Designing a minibinder against a scabin-related ADP-ribosyltransferase

The chemical problem at this site was to satisfy polar and nonpolar groups lying side by side. The target, a scabin-related ADP-ribosyltransferase from Kitasatospora, presented a strand with backbone available for hydrogen bonding, surrounded by hydrophobic side chains, asparagines and an aspartate. A binder had to cover the greasy surface while replacing the hydrogen bonds that the polar groups made with water.

Target sequence: MLAGATPILVHNCNSVYRADTRGHDEIFANGFEPKGDNVDINQHVHENRPDSGFVSTSKTKEAAEGFADDTYMGDETHIYKVRGSGIDVNAHFGADSPYPWEEEIAVAGKIHPHDIEGVWNHLGEWTANPGFRR

Starting binder sequence: NLSPEQRASRRRLEAMVSAIRSAQIELGIDYDDPDDVLAIIETPDGFFVARAGDPAMERVRRRVERQQ

Predicted starting complex, target first:
Amino acid sequence: MLAGATPILVHNCNSVYRADTRGHDEIFANGFEPKGDNVDINQHVHENRPDSGFVSTSKTKEAAEGFADDTYMGDETHIYKVRGSGIDVNAHFGADSPYPWEEEIAVAGKIHPHDIEGVWNHLGEWTANPGFRR
Amino acid sequence: NLSPEQRASRRRLEAMVSAIRSAQIELGIDYDDPDDVLAIIETPDGFFVARAGDPAMERVRRRVERQQ
Repeated sequence: MLAGATPILVHNCNSVYRADTRGHDEIFANGFEPKGDNVDINQHVHENRPDSGFVSTSKTKEAAEGFADDTYMGDETHIYKVRGSGIDVNAHFGADSPYPWEEEIAVAGKIHPHDIEGVWNHLGEWTANPGFRR
Repeated sequence: NLSPEQRASRRRLEAMVSAIRSAQIELGIDYDDPDDVLAIIETPDGFFVARAGDPAMERVRRRVERQQ
């Protein structure tokens, strides 16, 4: 993120959602780590940089489910419900948002295990995270 | 070993995370209200965070533009 004139909107609402093929044994223990530490939201969204400091999530469960379908996760589909804050990508980019249906909330940094509420598996069965701290 | 550039990038990420978290606590953000939204802007002095629509945000934005 460059020093610039435009403020970036940050979504604070309790729950965001992440589709992931990794199961809860791994995720409830380790959380979600960003691939790197690059906080340039333009490079994250438009360049899909492998060194991004953001973890992608979706504003709604339905958007996360759509992402899982679009990327063919199949029986490895896990939808994590997470307490998190992040950049509201559609609000920031408006008409220039390249994947508006993803409803992305780009969370800066690690999503800690104690912020993960739980997960729905591919059958829609919920498993609560015993490590979640209110 | 991280390069100097990598260490600076990590510090910038950590600063952004810290600025958001500190603002959430200081401002008493209502996590159940989807309209209680923050805005963040990077300045030469670091990240500034306030509620979206706070007049301070526009003042900071104008100051950053004048410094460019």

In the starting model, the first strand of the 68-residue binder paired with target Ile8 and Val10. Its first helix lay across target Asp37, Val39 and Phe54, the following loop met target Asn12 and Asn14, and its second helix covered target Ala5 and Pro7. All structures and effects on binding described here came from computation, not from experiment. Each trial mutated the working design, meaning the best binder so far, and was judged against it.

Trial 1. Binder Pro34, a loop residue with no consistent target contact, was mutated to Glu. The mutation was expected to enhance affinity and was kept. Glu34 rested against target Asn14 and binder Tyr31 reached target Arg83, although binder Asp32 lost its hydrogen bond to Asn14. Removing proline's rigid ring may have let the loop settle more comfortably.

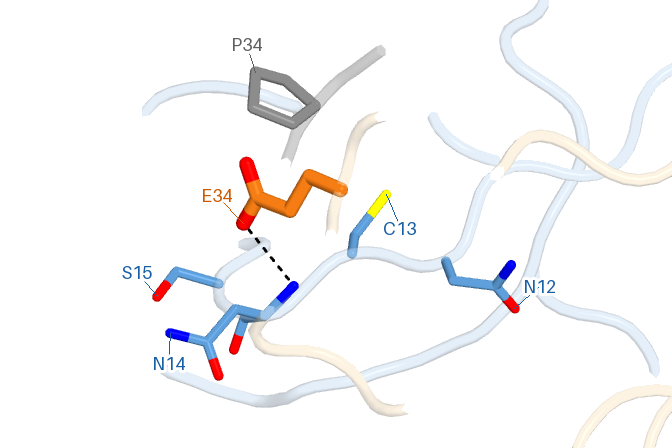
Binder Pro34 to Glu beside target Asn12, Cys13, Asn14 and Ser15, with the old side chain gray, the new one orange and target residues blue. Dashes in these pictures mark polar contacts in a single prediction; the text goes by what most predictions agree on, which may be fewer bonds.

Trial 2. Ile41 to Gln altered a residue of the binder's first strand that touched target Ala5 and Pro7. Affinity was expected to fall, so Ile41 stayed. Glutamine kept the contact with Ala5 but lost Pro7, probably because a flexible, polar side chain was a poorer partner for the hydrocarbon ring.

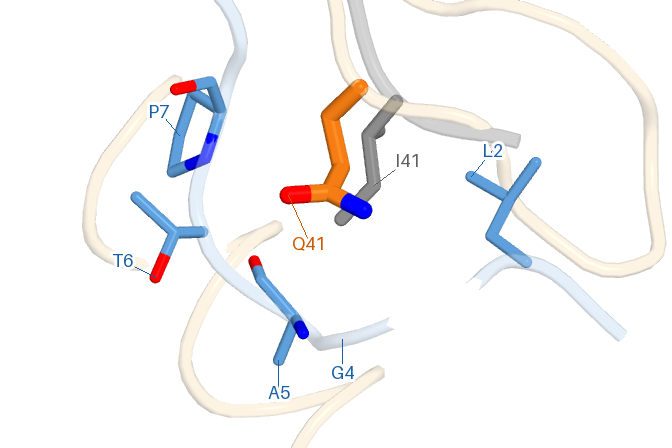
Binder Ile41 to Gln, with target Leu2, Gly4, Ala5, Thr6 and Pro7.

Trial 3. In the first helix, binder Arg12, which leaned on target Val39, was mutated to Lys. This was expected to enhance affinity, and Lys12 joined the working design. Lysine preserved both the positive charge and the Val39 contact. Farther away, binder Tyr31 paired its backbone with that of target Asn14, and the backbones of binder Arg10 and Asp33 gained hydrogen bonds to target Asp37 and Asn12, respectively. The local contacts did not explain the gain.

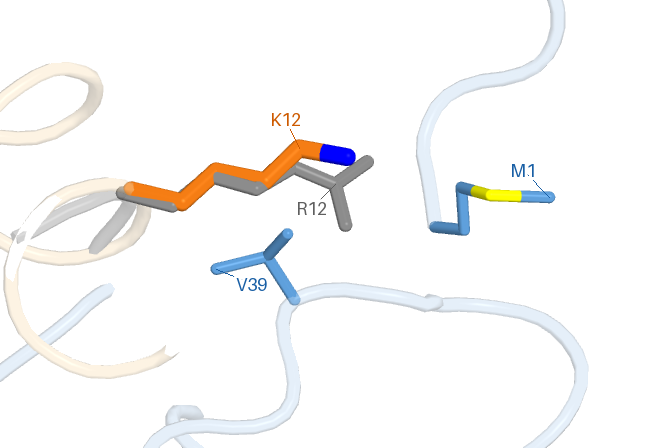
Binder Arg12 to Lys, with target Met1 and Val39.

Trial 4. Binder Met57, lying against target Pro7 from the second helix, was mutated to Ile. The expected result was reduced affinity, and methionine was retained. Isoleucine still touched Pro7, but the binder loop lost the hydrogen bonds from its Asp33 and Glu34 to target Asn12 and Asn14. A shorter, branched side chain may have shifted how the binder sat.

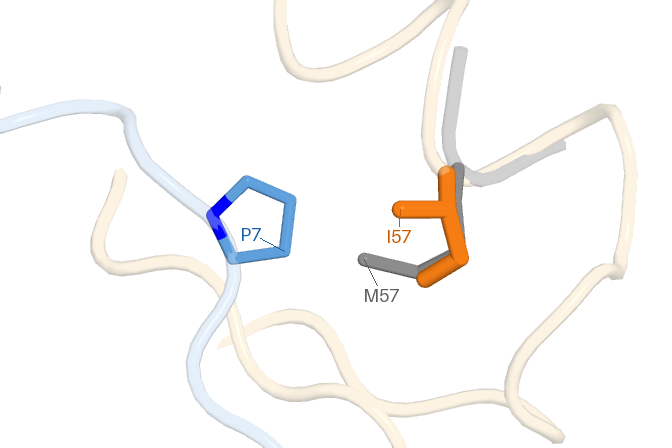
Binder Met57 to Ile, with target Pro7.

Trial 5. Ile40 to Leu changed a binder strand residue that paired its backbone with target Ile8 and nestled against both Ile8 and Val10. The mutation was expected to reduce affinity greatly and was discarded. Leucine maintained the backbone pairing but lost the packing, and neighboring binder Ile41 came away from target Pro7. Since the two side chains are isomers, shape apparently mattered here beyond hydrophobicity alone.

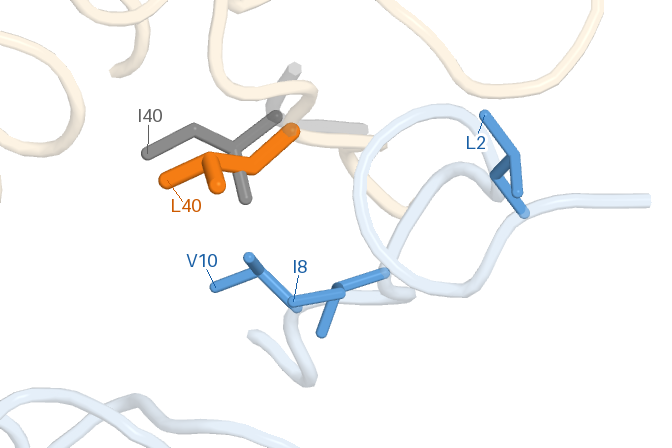
Binder Ile40 to Leu, with target Leu2, Ile8 and Val10.

Trial 6. Binder Asp33, whose loop backbone hydrogen-bonded to target Asn12, was mutated to Glu. A large reduction in affinity was expected, so Asp33 remained. Glu33 lost that bond and only grazed target Asn12 and Asn14, while binder Glu34 lost its bond to the Asn14 backbone. The charge was unchanged, which suggested that aspartate's short side chain helped to shape the loop.

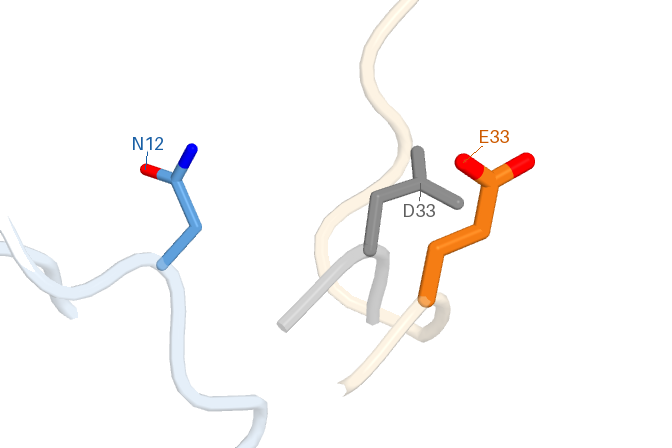
Binder Asp33 to Glu, with target Asn12.

Trial 7. The same binder residue, still bonded through its backbone to target Asn12, underwent the mutation Asp33 to Tyr. This was expected to reduce affinity sharply and was not kept. The variant could not be placed reliably on the target, so its contacts were unknown. A bulky ring, like the longer acid, may have been unable to support the loop's conformation.

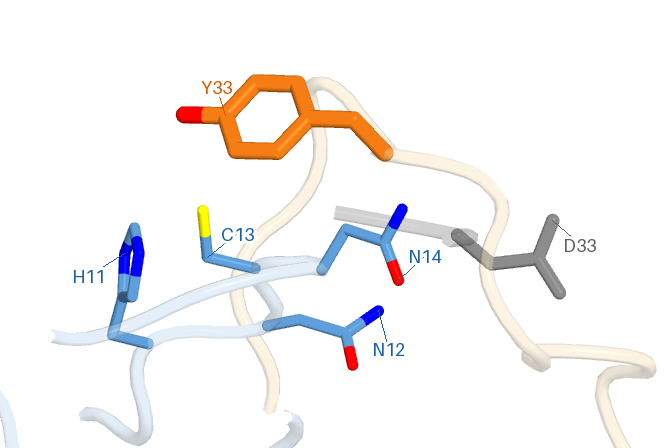
Binder Asp33 to Tyr, with target His11, Asn12, Cys13 and Asn14.

Trial 8. Met16 to Ile replaced a side chain in the binder's first helix that spanned target Val39, Phe54 and Ala108. Affinity was expected to drop steeply, and Met16 was retained. Of those partners, isoleucine reached only Val39. Methionine's long, flexible chain probably covered this hydrophobic patch in a way that a shorter, branched one could not.

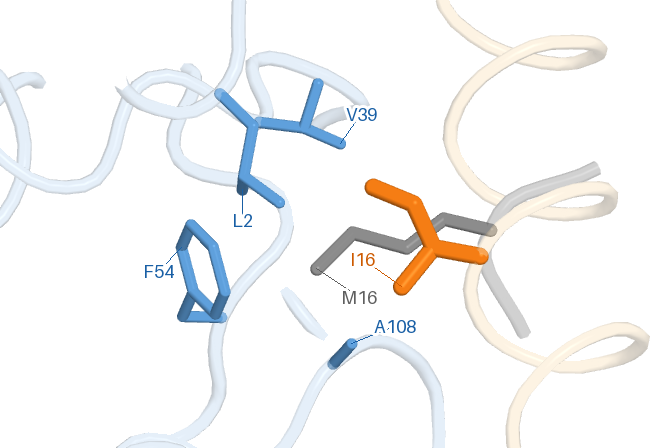
Binder Met16 to Ile, with target Leu2, Val39, Phe54 and Ala108.

Trial 9. Binder Tyr31, a loop residue that touched target Arg83 and Gly84 and shared a backbone hydrogen bond with target Asn14, was mutated to Phe. Removing the hydroxyl was expected to enhance affinity, and the mutation was carried forward. Phe31 lay against target Asn12, Cys13 and Arg83, and binder Ile29 regained contact with Asn12. The less polar ring probably fitted this surface better. The hydrogen bonds from binder Asp33 and Glu34 disappeared, so their loss alone was unlikely to explain the earlier setbacks.

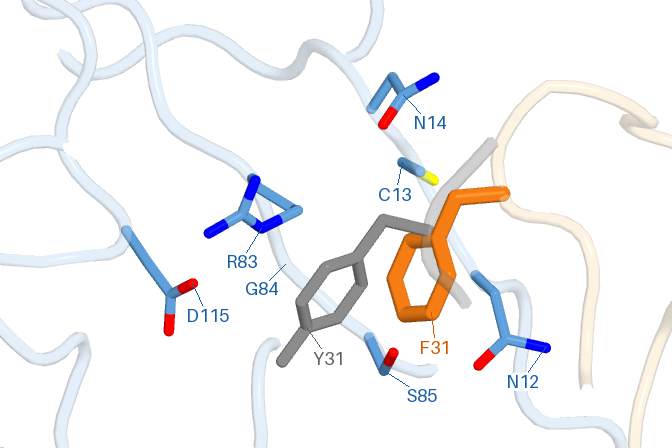
Binder Tyr31 to Phe, with target residues including Asn12, Cys13, Asn14, Arg83 and Gly84.

Trial 10. Binder Met16, on the patch formed by target Val39, Phe54 and Ala108, was mutated to Arg. Greatly reduced affinity was expected, and the working design stood. No dependable model of the complex emerged. Arginine had ample length, but it would presumably have brought a charge onto a nonpolar surface. Together with the isoleucine result, this suggested a need for both reach and hydrophobicity.

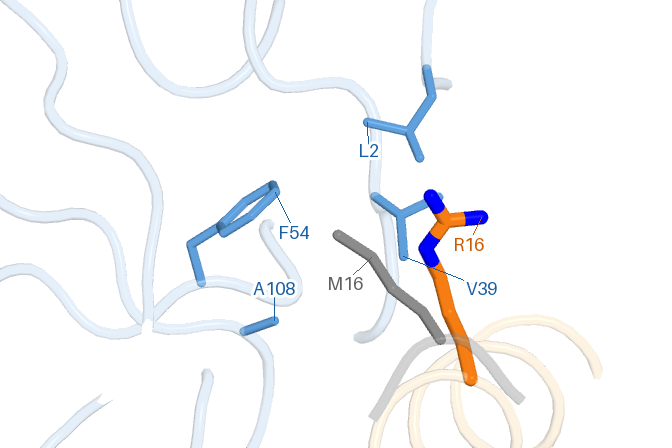
Binder Met16 to Arg, overlaid on the earlier design's pose, with target Leu2, Val39, Phe54 and Ala108.

Trial 11. Gln24 to Ala changed a residue in the binder's first helix that hydrogen-bonded to target Asn12 and Ser85. It was expected to reduce affinity severely and was rejected. The binder's position on the target became uncertain. Glutamine's amide had probably anchored the helix by bridging separate target strands, which a methyl group could not do.

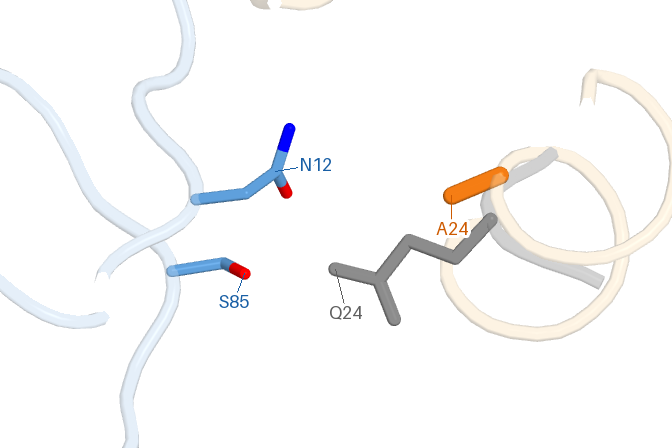
Binder Gln24 to Ala, overlaid on the earlier design's pose, with target Asn12 and Ser85.

Trial 12. Binder Glu42, which only brushed target Leu2 and Gly4 from the first strand, was mutated to Asp. The shorter acid was expected to reduce affinity substantially, so Glu42 stayed. Asp42 settled against Leu2, while binder Arg61 lost contact with target Pro7. These small shifts did not account for so large an effect, though aspartate's low preference for strands may have contributed.

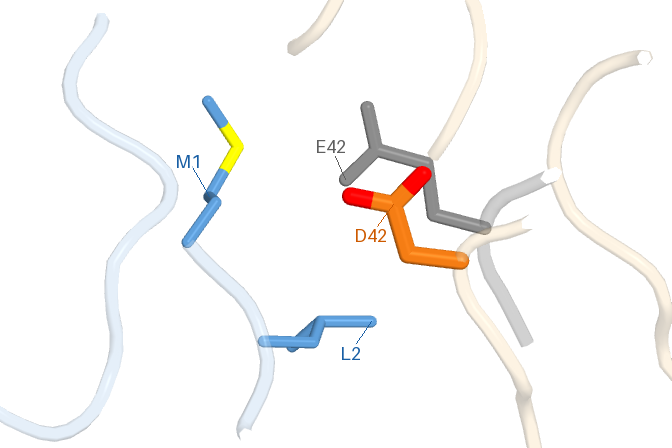
Binder Glu42 to Asp, with target Met1 and Leu2.

Trial 13. Ala39 to Phe enlarged a binder strand residue in faint contact with target Pro7, Ile8 and Leu9. Affinity was expected to be much lower, and alanine was kept. The ring met Pro7, but binder Val37 lost contact with target His11, and hydrogen bonds to target Asp37 and Asn14 were lost. The added bulk may have pushed the rest of the interface out of alignment.

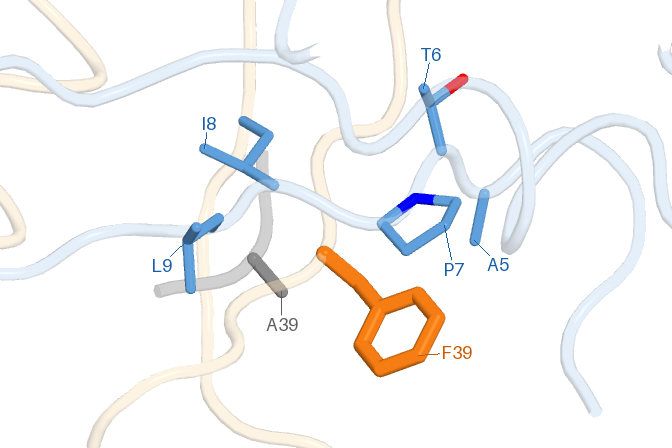
Binder Ala39 to Phe, with the target segment from Ala5 to Leu9.

Trial 14. Binder Leu38, a strand residue whose backbone paired with target Val10, was mutated to Glu. This was expected to reduce affinity greatly and was set aside. Modelling gave no trustworthy arrangement of the two proteins. Glutamate could in principle make the same backbone bond, so the cause was more likely lost hydrophobic support for the strand or a charge placed in sheltered surroundings.

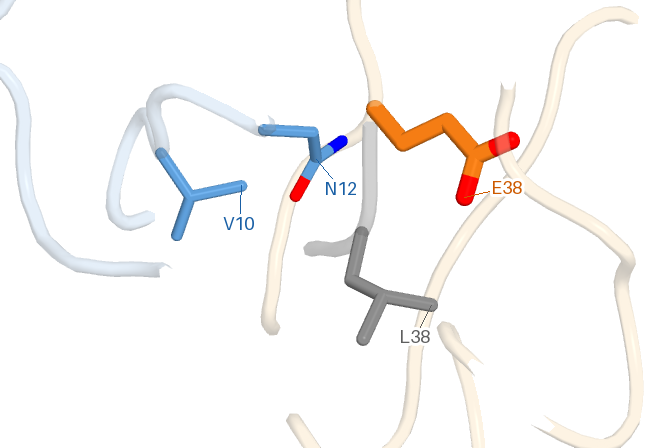
Binder Leu38 to Glu, with target Val10 and Asn12.

Trial 15. Leu13 to Met altered a residue in the binder's first helix that contacted target Asp37, Val39, Gly53 and Gly109. Affinity was expected to remain about the same, and the working design kept leucine. Methionine held all of these partners except Gly109, and binder Arg10 added packing against Asp37. Either hydrophobic side chain seemed able to fill the space.

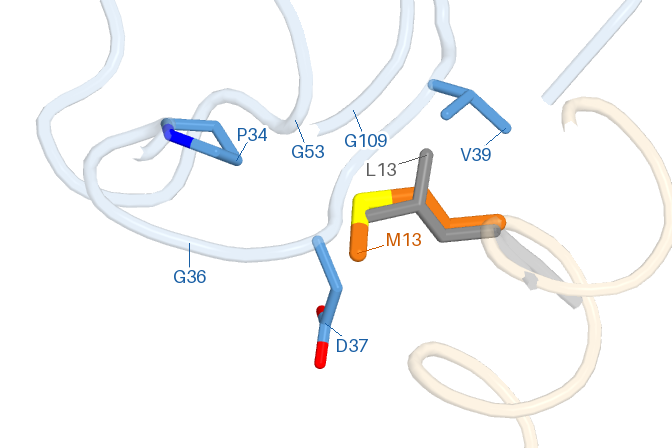
Binder Leu13 to Met, with target Pro34, Gly36, Asp37, Val39, Gly53 and Gly109.

Trial 16. Binder Phe47, in the second strand and without a persistent target contact in the working design, was mutated to His. A large loss of affinity was expected, so Phe47 remained. Histidine had no regular target partner either, but contacts shifted elsewhere: binder Leu13 left target Gly53, and binder Arg61 left target Pro7. The effect was probably indirect, with phenylalanine supporting the binder's own fold better than the smaller, more polar ring.

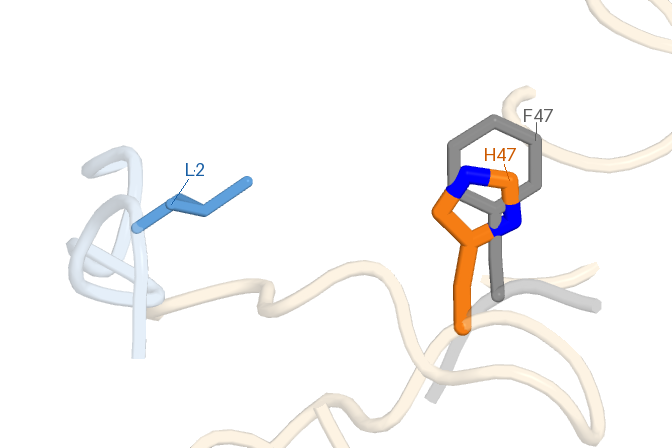
Binder Phe47 to His, with target Leu2.

Trial 17. Phe31 to Pro replaced the binder loop residue that lay against target Asn12, Cys13 and Arg83. The mutation was expected to reduce affinity sharply and was not adopted. Proline touched only Cys13. It probably lacked the breadth that let both tyrosine and phenylalanine reach Arg83, and it may also have constrained the loop.

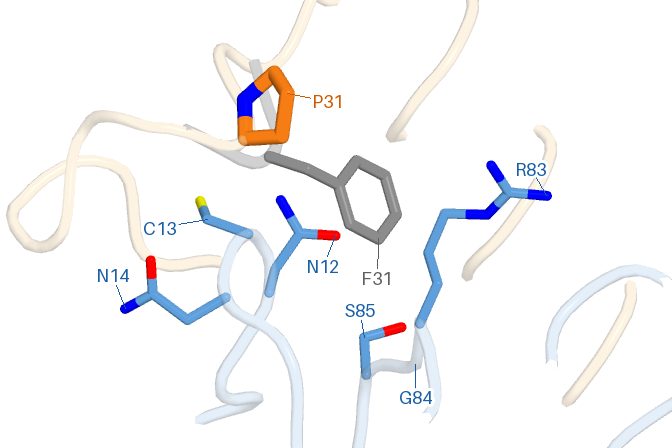
Binder Phe31 to Pro, with target Asn12, Cys13, Asn14, Arg83, Gly84 and Ser85.

The best design overall carried Pro34 to Glu, Arg12 to Lys and Tyr31 to Phe. It was expected to have far higher affinity than the starting binder, and its interface was predicted with confidence.

Final binder sequence: NLSPEQRASRRKLEAMVSAIRSAQIELGIDFDDEDDVLAIIETPDGFFVARAGDPAMERVRRRVERQQ

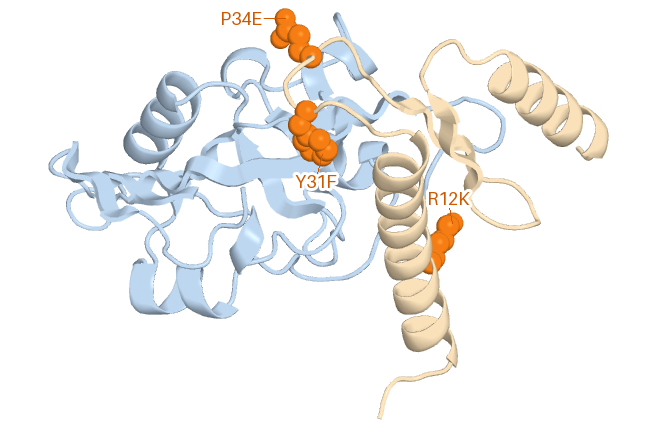
The final complex, with the target pale blue, the binder pale orange and the side chains that differ from the start as orange spheres.

The predictions favored a binder that paired its strand with target Ile8 and Val10 and surrounded that pairing with well-fitted hydrophobic side chains. On the binder strand, this meant leucine at 38, a small residue at 39 and isoleucines at 40 and 41, followed by glutamate rather than aspartate at 42. In the first helix, they favored a long, uncharged methionine at 16 for target Val39, Phe54 and Ala108, and a glutamine at 24 to bridge target Asn12 and Ser85. Binder position 13 accepted leucine or methionine, and lysine was preferred to arginine at 12. The binder loop did best with phenylalanine at 31, aspartate at 33 and glutamate at 34.

The changes to avoid in the binder, according to the same predictions, were charge at 16 or 38, added polarity at 41 or 47, bulk at 39, proline at 31 or 34, and isoleucine in place of methionine at 16 or 57. Even conservative replacements at 33, 40 and 42 carried large predicted costs, suggesting that side-chain length and shape mattered at this site as much as chemical class.